# Tuning a nanobody against KhpA

The target is the RNA-binding protein KhpA from Leptospiraceae, or possibly one domain of it: MSRDEMPAELISPQGLISFVCQNLISKPESLKISEIPGSEETVIEIRVDSDDVGKIIGKNGSVARSIRTLVSAMGSRSGVNYVVEIVD

The starting binder is this nanobody (VHH): QVQLVESGGALVQPGGSLRLSCAASGRTSNIYTVRWYRQAPGKEREWVAYIRFSDGLTLYEDSVKGRFTISRDDARNTVYLQMNSLKPEDTAVYYCAAFEPREFGLKAYWGQGTQVTVSS

Modelled complex:
């Protein structure tokens, strides 16, 4: 699938996070992603069912770190300093 | 554990003001942020205001900027939401949540909610 065929919302940090998280969790209907913009940083709050938090974090934080790395790279391209928070 | 109790919700006319309180008790020393959320009938709970305890940073959702102010009283372990210039679309149950750091994320503690109704 080429980039031109992807929905526009999958190109944003929220869209990327939603796409990844929905494929990892057992209760995707409980996934809520909020953007909290500030002058020096923008917080992206990821809320999931408490039973799914471990799946978003991954062993030794591997999944959480990967999400943070990808979102940070997107922010560098657009000039936005994103901080990802995973919340149960 | 942390327990939160919201108070101050009421029925007010458009243009009025209310101050909500979020009183924290229990082991409150590790709270990183407190945030206000609201949930209108038939809608999802949405973030409204944010305060970070380490430096006092405050953030607001666009529709409430300039009208709502979040503040903290350390001595009383209480966070406030001052709501001015209230509009019917501000009608909702307002929840506060306190967030503690964990190794890879945050643990949230929720209050029970307080009803705000803005109606003529």
């Amino acid at each position: 699938m080429s980039r031109d065929e992807m929905p526009a919302e999958l190109i944003s940090p929220q869209g990327l996070i939603s796409f990844v998280c929905q494929n990892l969790i057992s209760k995707p209907e409980s996934l809520k992603i909020s953007e909290i913009p500030g002058s020096e940083e923008t917080v992206i709050e990821i809320r999931v069912d408490s039973d799914d938090v471990g799946k978003i974090i991954g062993k030794n934080g591997s999944v959480a770190r990967s999400i943070r790395t990808l979102v940070s790279a997107m922010g560098s391209r657009s000039g936005v300093n994103y901080v990802v928070e995973i919340v149960d | 554990q942390v327990q939160l109790v919201e108070s101050g919700g009421a029925l007010v006319q458009p243009g009025g003001s209310l101050r909500l309180s979020c009183a924290a008790s229990g082991r409150t020393s590790n709270i990183y942020t407190v945030r206000w959320y609201r949930q209108a009938p038939g809608k999802e709970r949405e973030w409204v205001a944010y305060i970070r305890f380490s430096d006092g940073l405050t953030l607001y959702e666009d529709s409430v900027k300039g009208r709502f102010t979040i503040s903290r009283d350390d001595a009383r372990n209480t966070v406030y939401l001052q709501m001015n210039s209230l509009k019917p679309e501000d009608t909702a149950v307002y929840y506060c949540a306190a967030f503690e750091p964990r190794e890879f994320g945050l643990k949230a503690y929720w209050g029970q909610g307080t009803q705000v109704t803005v109606s003529s």

The site includes strands bearing the target's acidic E41, E45 and E85, basic R47 and hydrophobic I36, V43, I86 and V87. Helices supply V53, I57 and R68, and D88 ends the chain. Numbering is sequential along each chain and follows no antibody scheme.

All structures and outcomes here are computed, and none has been checked by experiment. Each mutant carries substitutions in the binder and is compared with the template, the best design so far.

## K107D

What happens when this CDR3 lysine becomes aspartate?

Result: Predicted affinity falls. K107 forms a salt bridge with the target's D88, whereas D107 finds no lasting partner, probably because two acids cannot pair in that way. The starting design remains the template.

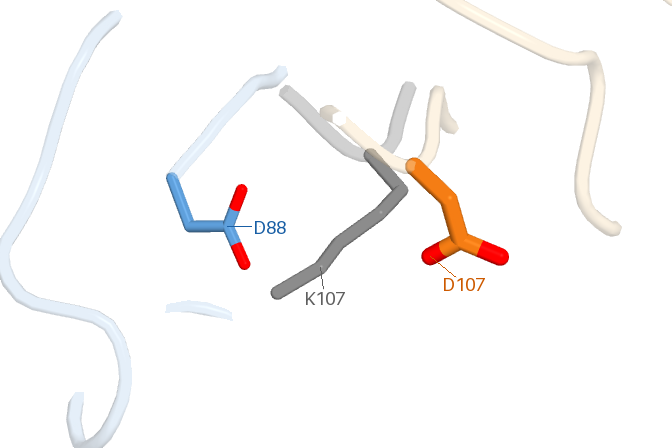
K107D beside the target's D88, with the old side chain gray, the new one orange and target residues blue. Only one of the repeated predictions is pictured each time, with dashes for its possible hydrogen bonds; some don't hold up in repeat predictions, and the text doesn't count them.

## F99Y

Does adding a hydroxyl to this CDR3 ring matter?

Result: The mutant outperforms the template in silico and replaces it. Y99 keeps phenylalanine's packing against the target's V87 and adds hydrogen bonds to E45 and R47. Nearby contacts also shift, but a polar tip plausibly suits these charged surroundings.

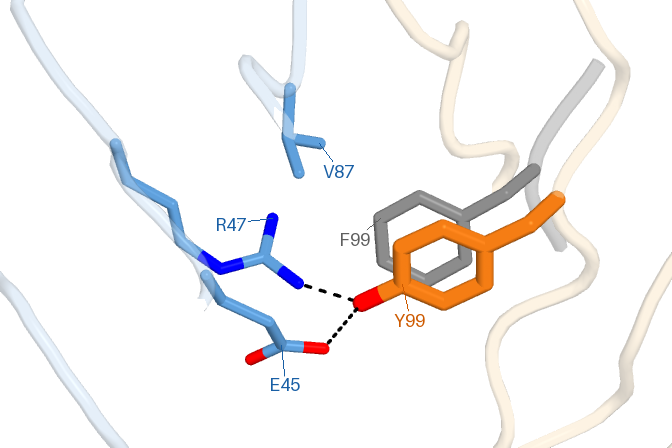
F99Y with the target's E45, R47 and V87.

## Y99W

How does tryptophan fare at the same position?

Result: It is far inferior by the score, so Y99 stays. Tyrosine reaches the target's E45, R47 and V87, but with tryptophan the complex cannot be modelled reliably. The double ring may be too large for the space.

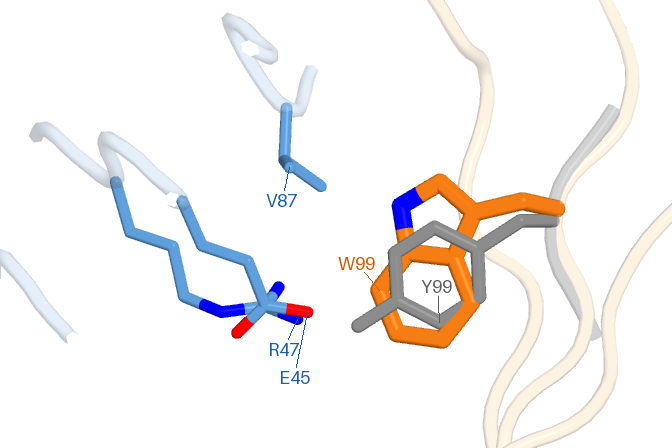
Y99W laid onto the template's pose, with the target's E45, R47 and V87.

## R52A

What if this CDR2 arginine is trimmed to alanine?

Result: Predicted affinity falls sharply, and R52 is kept. Alanine cannot reproduce arginine's salt bridge to the target's E41, and no dependable binding arrangement emerges. That charge pair probably helps anchor CDR2.

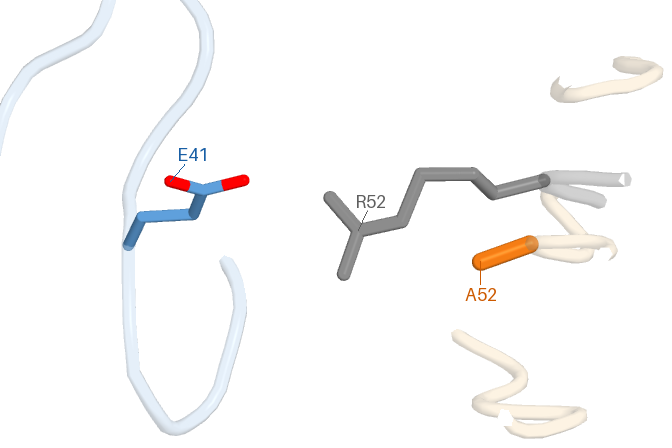
R52A with the target's E41.

## K107L

Can leucine stand in for the CDR3 lysine?

Result: The mutant underperforms in silico and is dropped. In this template K107 lies against the target's D88, which leucine only grazes. A branched hydrocarbon is probably a poorer neighbor for the acid than a flexible, positive side chain.

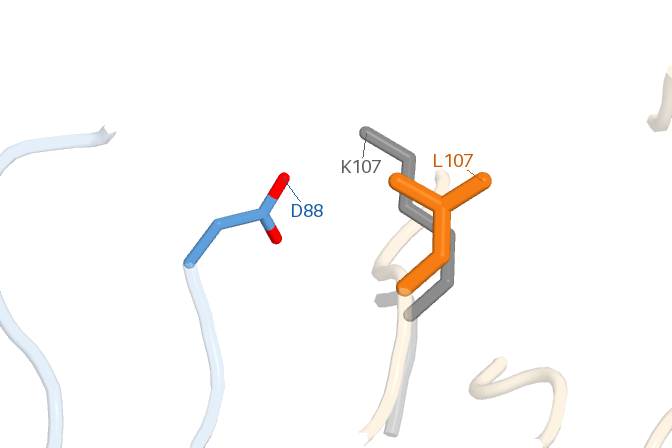
K107L with the target's D88.

## R35D

What follows from reversing this charge in CDR1?

Result: The mutant is far inferior by the score, and R35 remains. Arginine rests on the target's I36 and forms salt bridges with E45 and E85. Aspartate yields no trustworthy model of the complex, plausibly because those glutamates repel it.

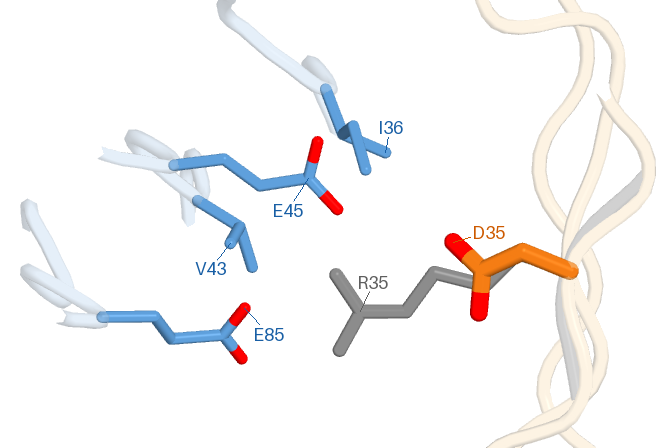
R35D with the target's I36, V43, E45 and E85.

## G105Y

What does a large ring do in place of this CDR3 glycine?

Result: Predicted affinity rises sharply, making this the new template. Glycine only brushes the target's R68 and I86, while tyrosine packs against V53, I57, I86 and D88. The ring probably covers a largely hydrophobic patch between helix and strand. The binder's L106 also regains contact with the target's V87, and K107 its salt bridge, although Y99 loses its hydrogen bond to the target's E45.

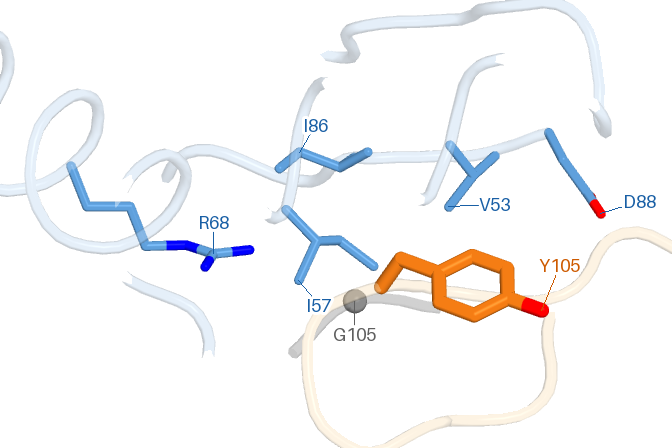
G105Y with the target's V53, I57, R68, I86 and D88.

## Y32F + Y99Q

What if a CDR1 tyrosine loses its hydroxyl while a CDR3 tyrosine becomes glutamine?

Result: The pair is superior by the score, and both substitutions are carried forward. Residue 32 hardly meets the target's E85 in either form. Q99 still lies against the target's V87 but gives up the hydrogen bond to R47. Meanwhile, framework W47 gains packing with the target's S34, E35 and V43. The nanobody may settle differently, but neither substitution can be credited alone.

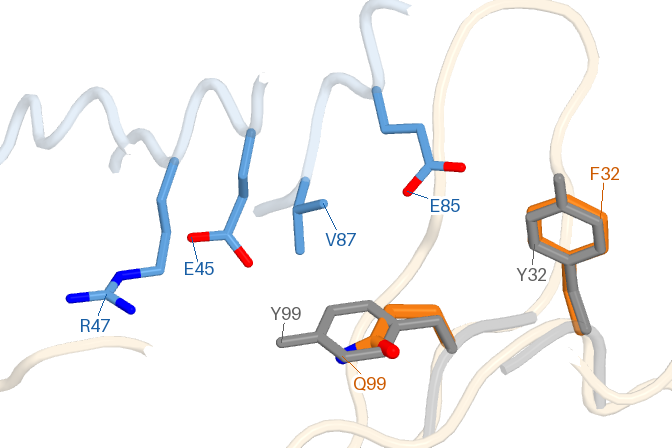
Y32F + Y99Q with the target's E45, R47, E85 and V87.

## K107D

How does aspartate fare at 107 now that CDR3 has changed around it?

Result: The mutant underperforms heavily in silico, so lysine stays. The salt bridge to the target's D88 gives way to a close, presumably repulsive pairing of negative charges. The binder's neighboring A108 also loses its backbone hydrogen bond to D88.

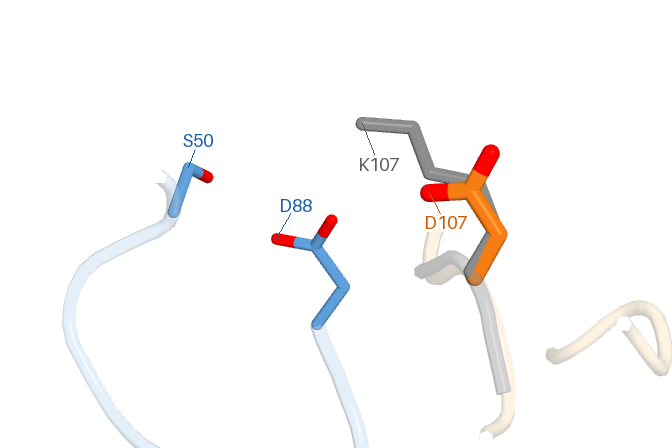
K107D with the target's S50 and D88.

## Y50D

What is the effect of exchanging this CDR2 ring for a small acid?

Result: Predicted affinity falls steeply, and Y50 is retained. Tyrosine packs against the target's V43 and E85 and hydrogen-bonds to the latter, while aspartate merely skims I36. The binder's W47 loses part of its packing too. Aspartate is probably both too short and ill suited to an acidic surface.

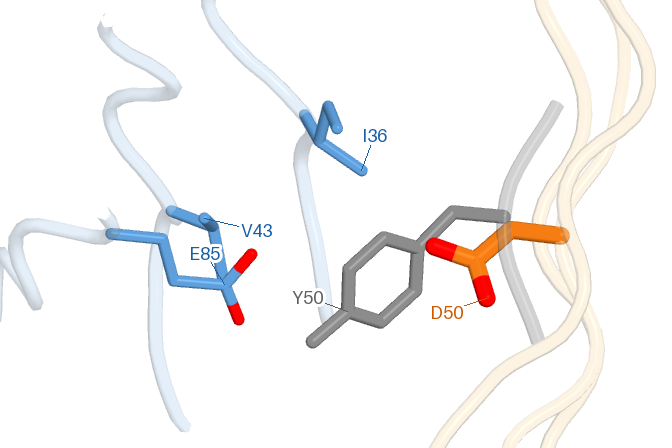
Y50D with the target's I36, V43 and E85.

## Y105G

What happens if this CDR3 position returns to glycine?

Result: The mutant is inferior by the score and is set aside. Packing against the target's V53, I57, I86 and D88 dwindles to a faint touch on I86. Other contacts hold, which supports the idea that the ring itself contributes.

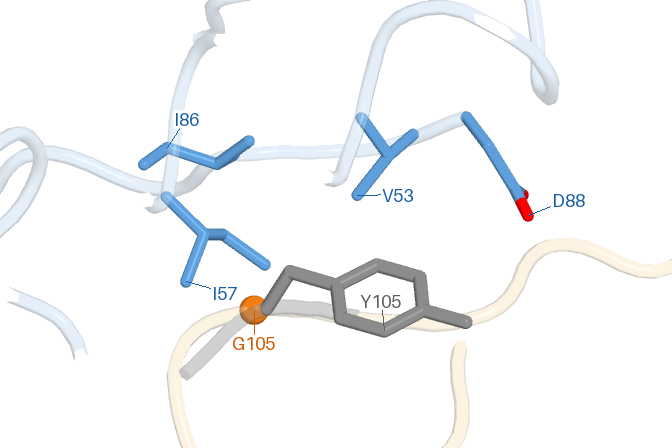
Y105G with the target's V53, I57, I86 and D88.

## K107Q + A108F

How does CDR3 respond to a neutral amide with an aromatic neighbor?

Result: Predicted affinity falls a long way, and neither substitution is kept. The template holds the target's D88 through K107's charge and A108's backbone, but the mutant cannot be placed with confidence. Lost charge, added bulk or both could be responsible.

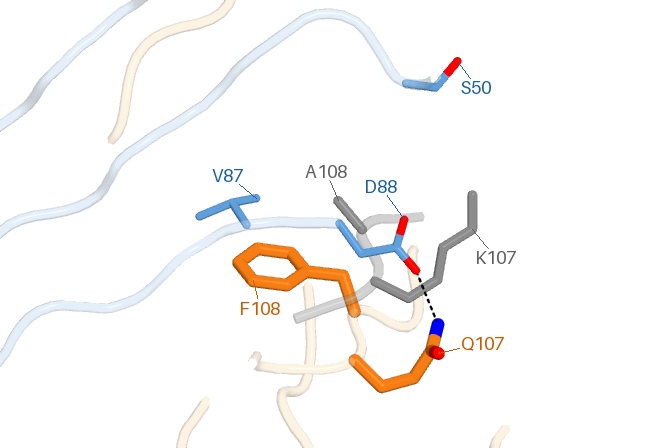
K107Q + A108F with the target's S50, V87 and D88.

## L106I

Does it matter where this CDR3 side chain branches?

Result: Isoleucine underperforms by a wide margin in silico, so leucine stays. Both residues pack against the target's E85 and V87 and form backbone hydrogen bonds with the backbone of I86 and D88. Elsewhere, the binder's Y37 and W47 lose some packing while R35, Y50 and L59 gain some. The contacts do not explain so large a drop.

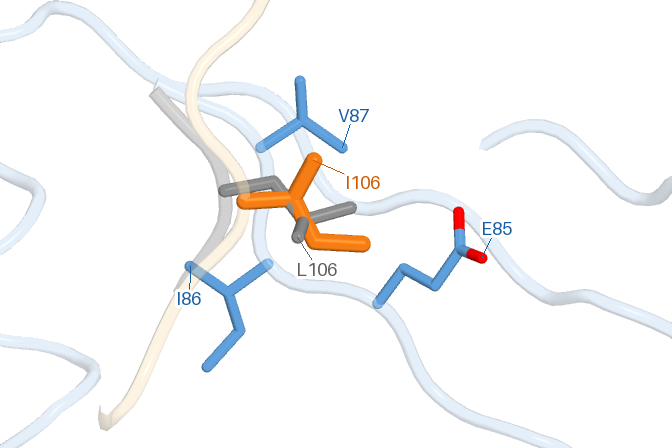
L106I with the target's E85, I86 and V87.

## Y105G + A108V

What if CDR3 sheds bulk at one position and gains it at another?

Result: The mutant is far inferior by the score, leaving the template unchanged. Y105 covers the target's V53, I57, I86 and D88, and A108's backbone bonds to D88, whereas the mutant has no reliable docking. Y105G alone costs less, suggesting that valine adds a penalty here.

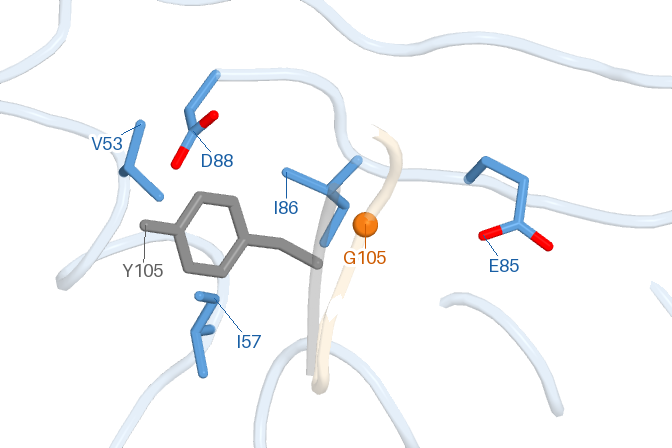
Y105G with the target's V53, I57, E85, I86 and D88.

## Y105F + K107V

What comes of making both CDR3 positions more hydrophobic?

Result: Predicted affinity falls, and the template stands. F105 packs against the same target residues as tyrosine, but V107 scarcely reaches D88, and framework R45 comes near the target's like-charged R47. The lost salt bridge at 107 is a likely cause, though neither substitution is tested alone.

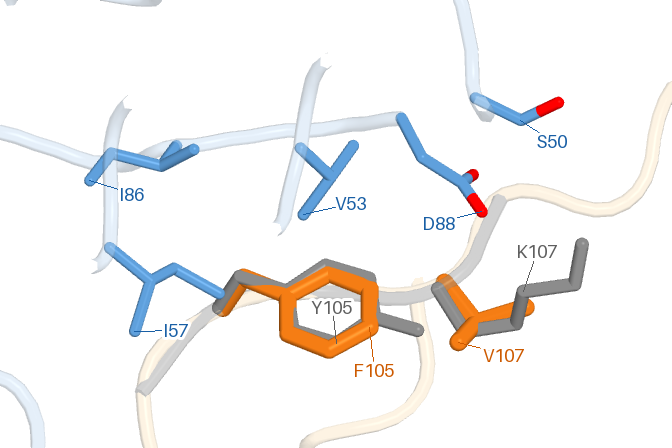
Y105F + K107V with the target's S50, V53, I57, I86 and D88.

## A108R

How does a long, positive side chain compare with this CDR3 alanine?

Result: The mutant greatly underperforms in silico and is discarded. R108 keeps the backbone hydrogen bond to the target's D88, adds a salt bridge with E45 and packs against V87, but it also approaches the positive R47. The binder's Y37 loses its packing against E45 and R47. Repulsion and crowding probably outweigh the new contacts.

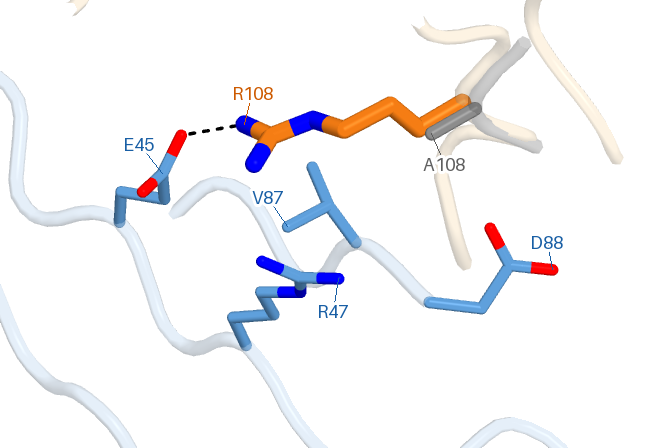
A108R with the target's E45, R47, V87 and D88.

## Y32F + F99Q + G105Y in the final design

The best design overall combines these three substitutions. It is far superior to the start by the score, and its interface is predicted with confidence.

Its sequence is: QVQLVESGGALVQPGGSLRLSCAASGRTSNIFTVRWYRQAPGKEREWVAYIRFSDGLTLYEDSVKGRFTISRDDARNTVYLQMNSLKPEDTAVYYCAAQEPREFYLKAYWGQGTQVTVSS

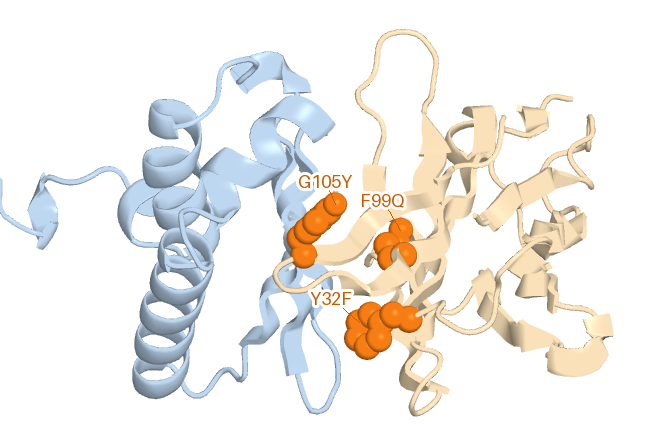
The final complex, with the target pale blue, the binder pale orange and the side chains of F32, Q99 and Y105 as orange spheres.

## What KhpA wants from a binder

The predictions favor positive side chains facing the target's acids: binder R35 opposite E45 and E85, R52 opposite E41, and K107 opposite D88.

They also favor a CDR3 that covers hydrophobic surface. An aromatic ring at 105 spans the target's V53, I57 and I86, while F104, never varied, lies against I57, N60 and G61. Leucine at 106 and a small alanine at 108 accompany backbone hydrogen bonds to the target's chain end. Position 99 accommodates tyrosine, or glutamine alongside F32. Across the strands, the binder's aromatic Y37, W47 and Y50 supply packing, though only Y50 is tested.

The predictions disfavor acids at 35, 50 and 107, loss of charge at 52 or 107, tryptophan at 99, glycine at 105 and isoleucine at 106. Even on this acidic surface, positive charge needs careful placement: arginine at 108, beside the target's R47, is best avoided.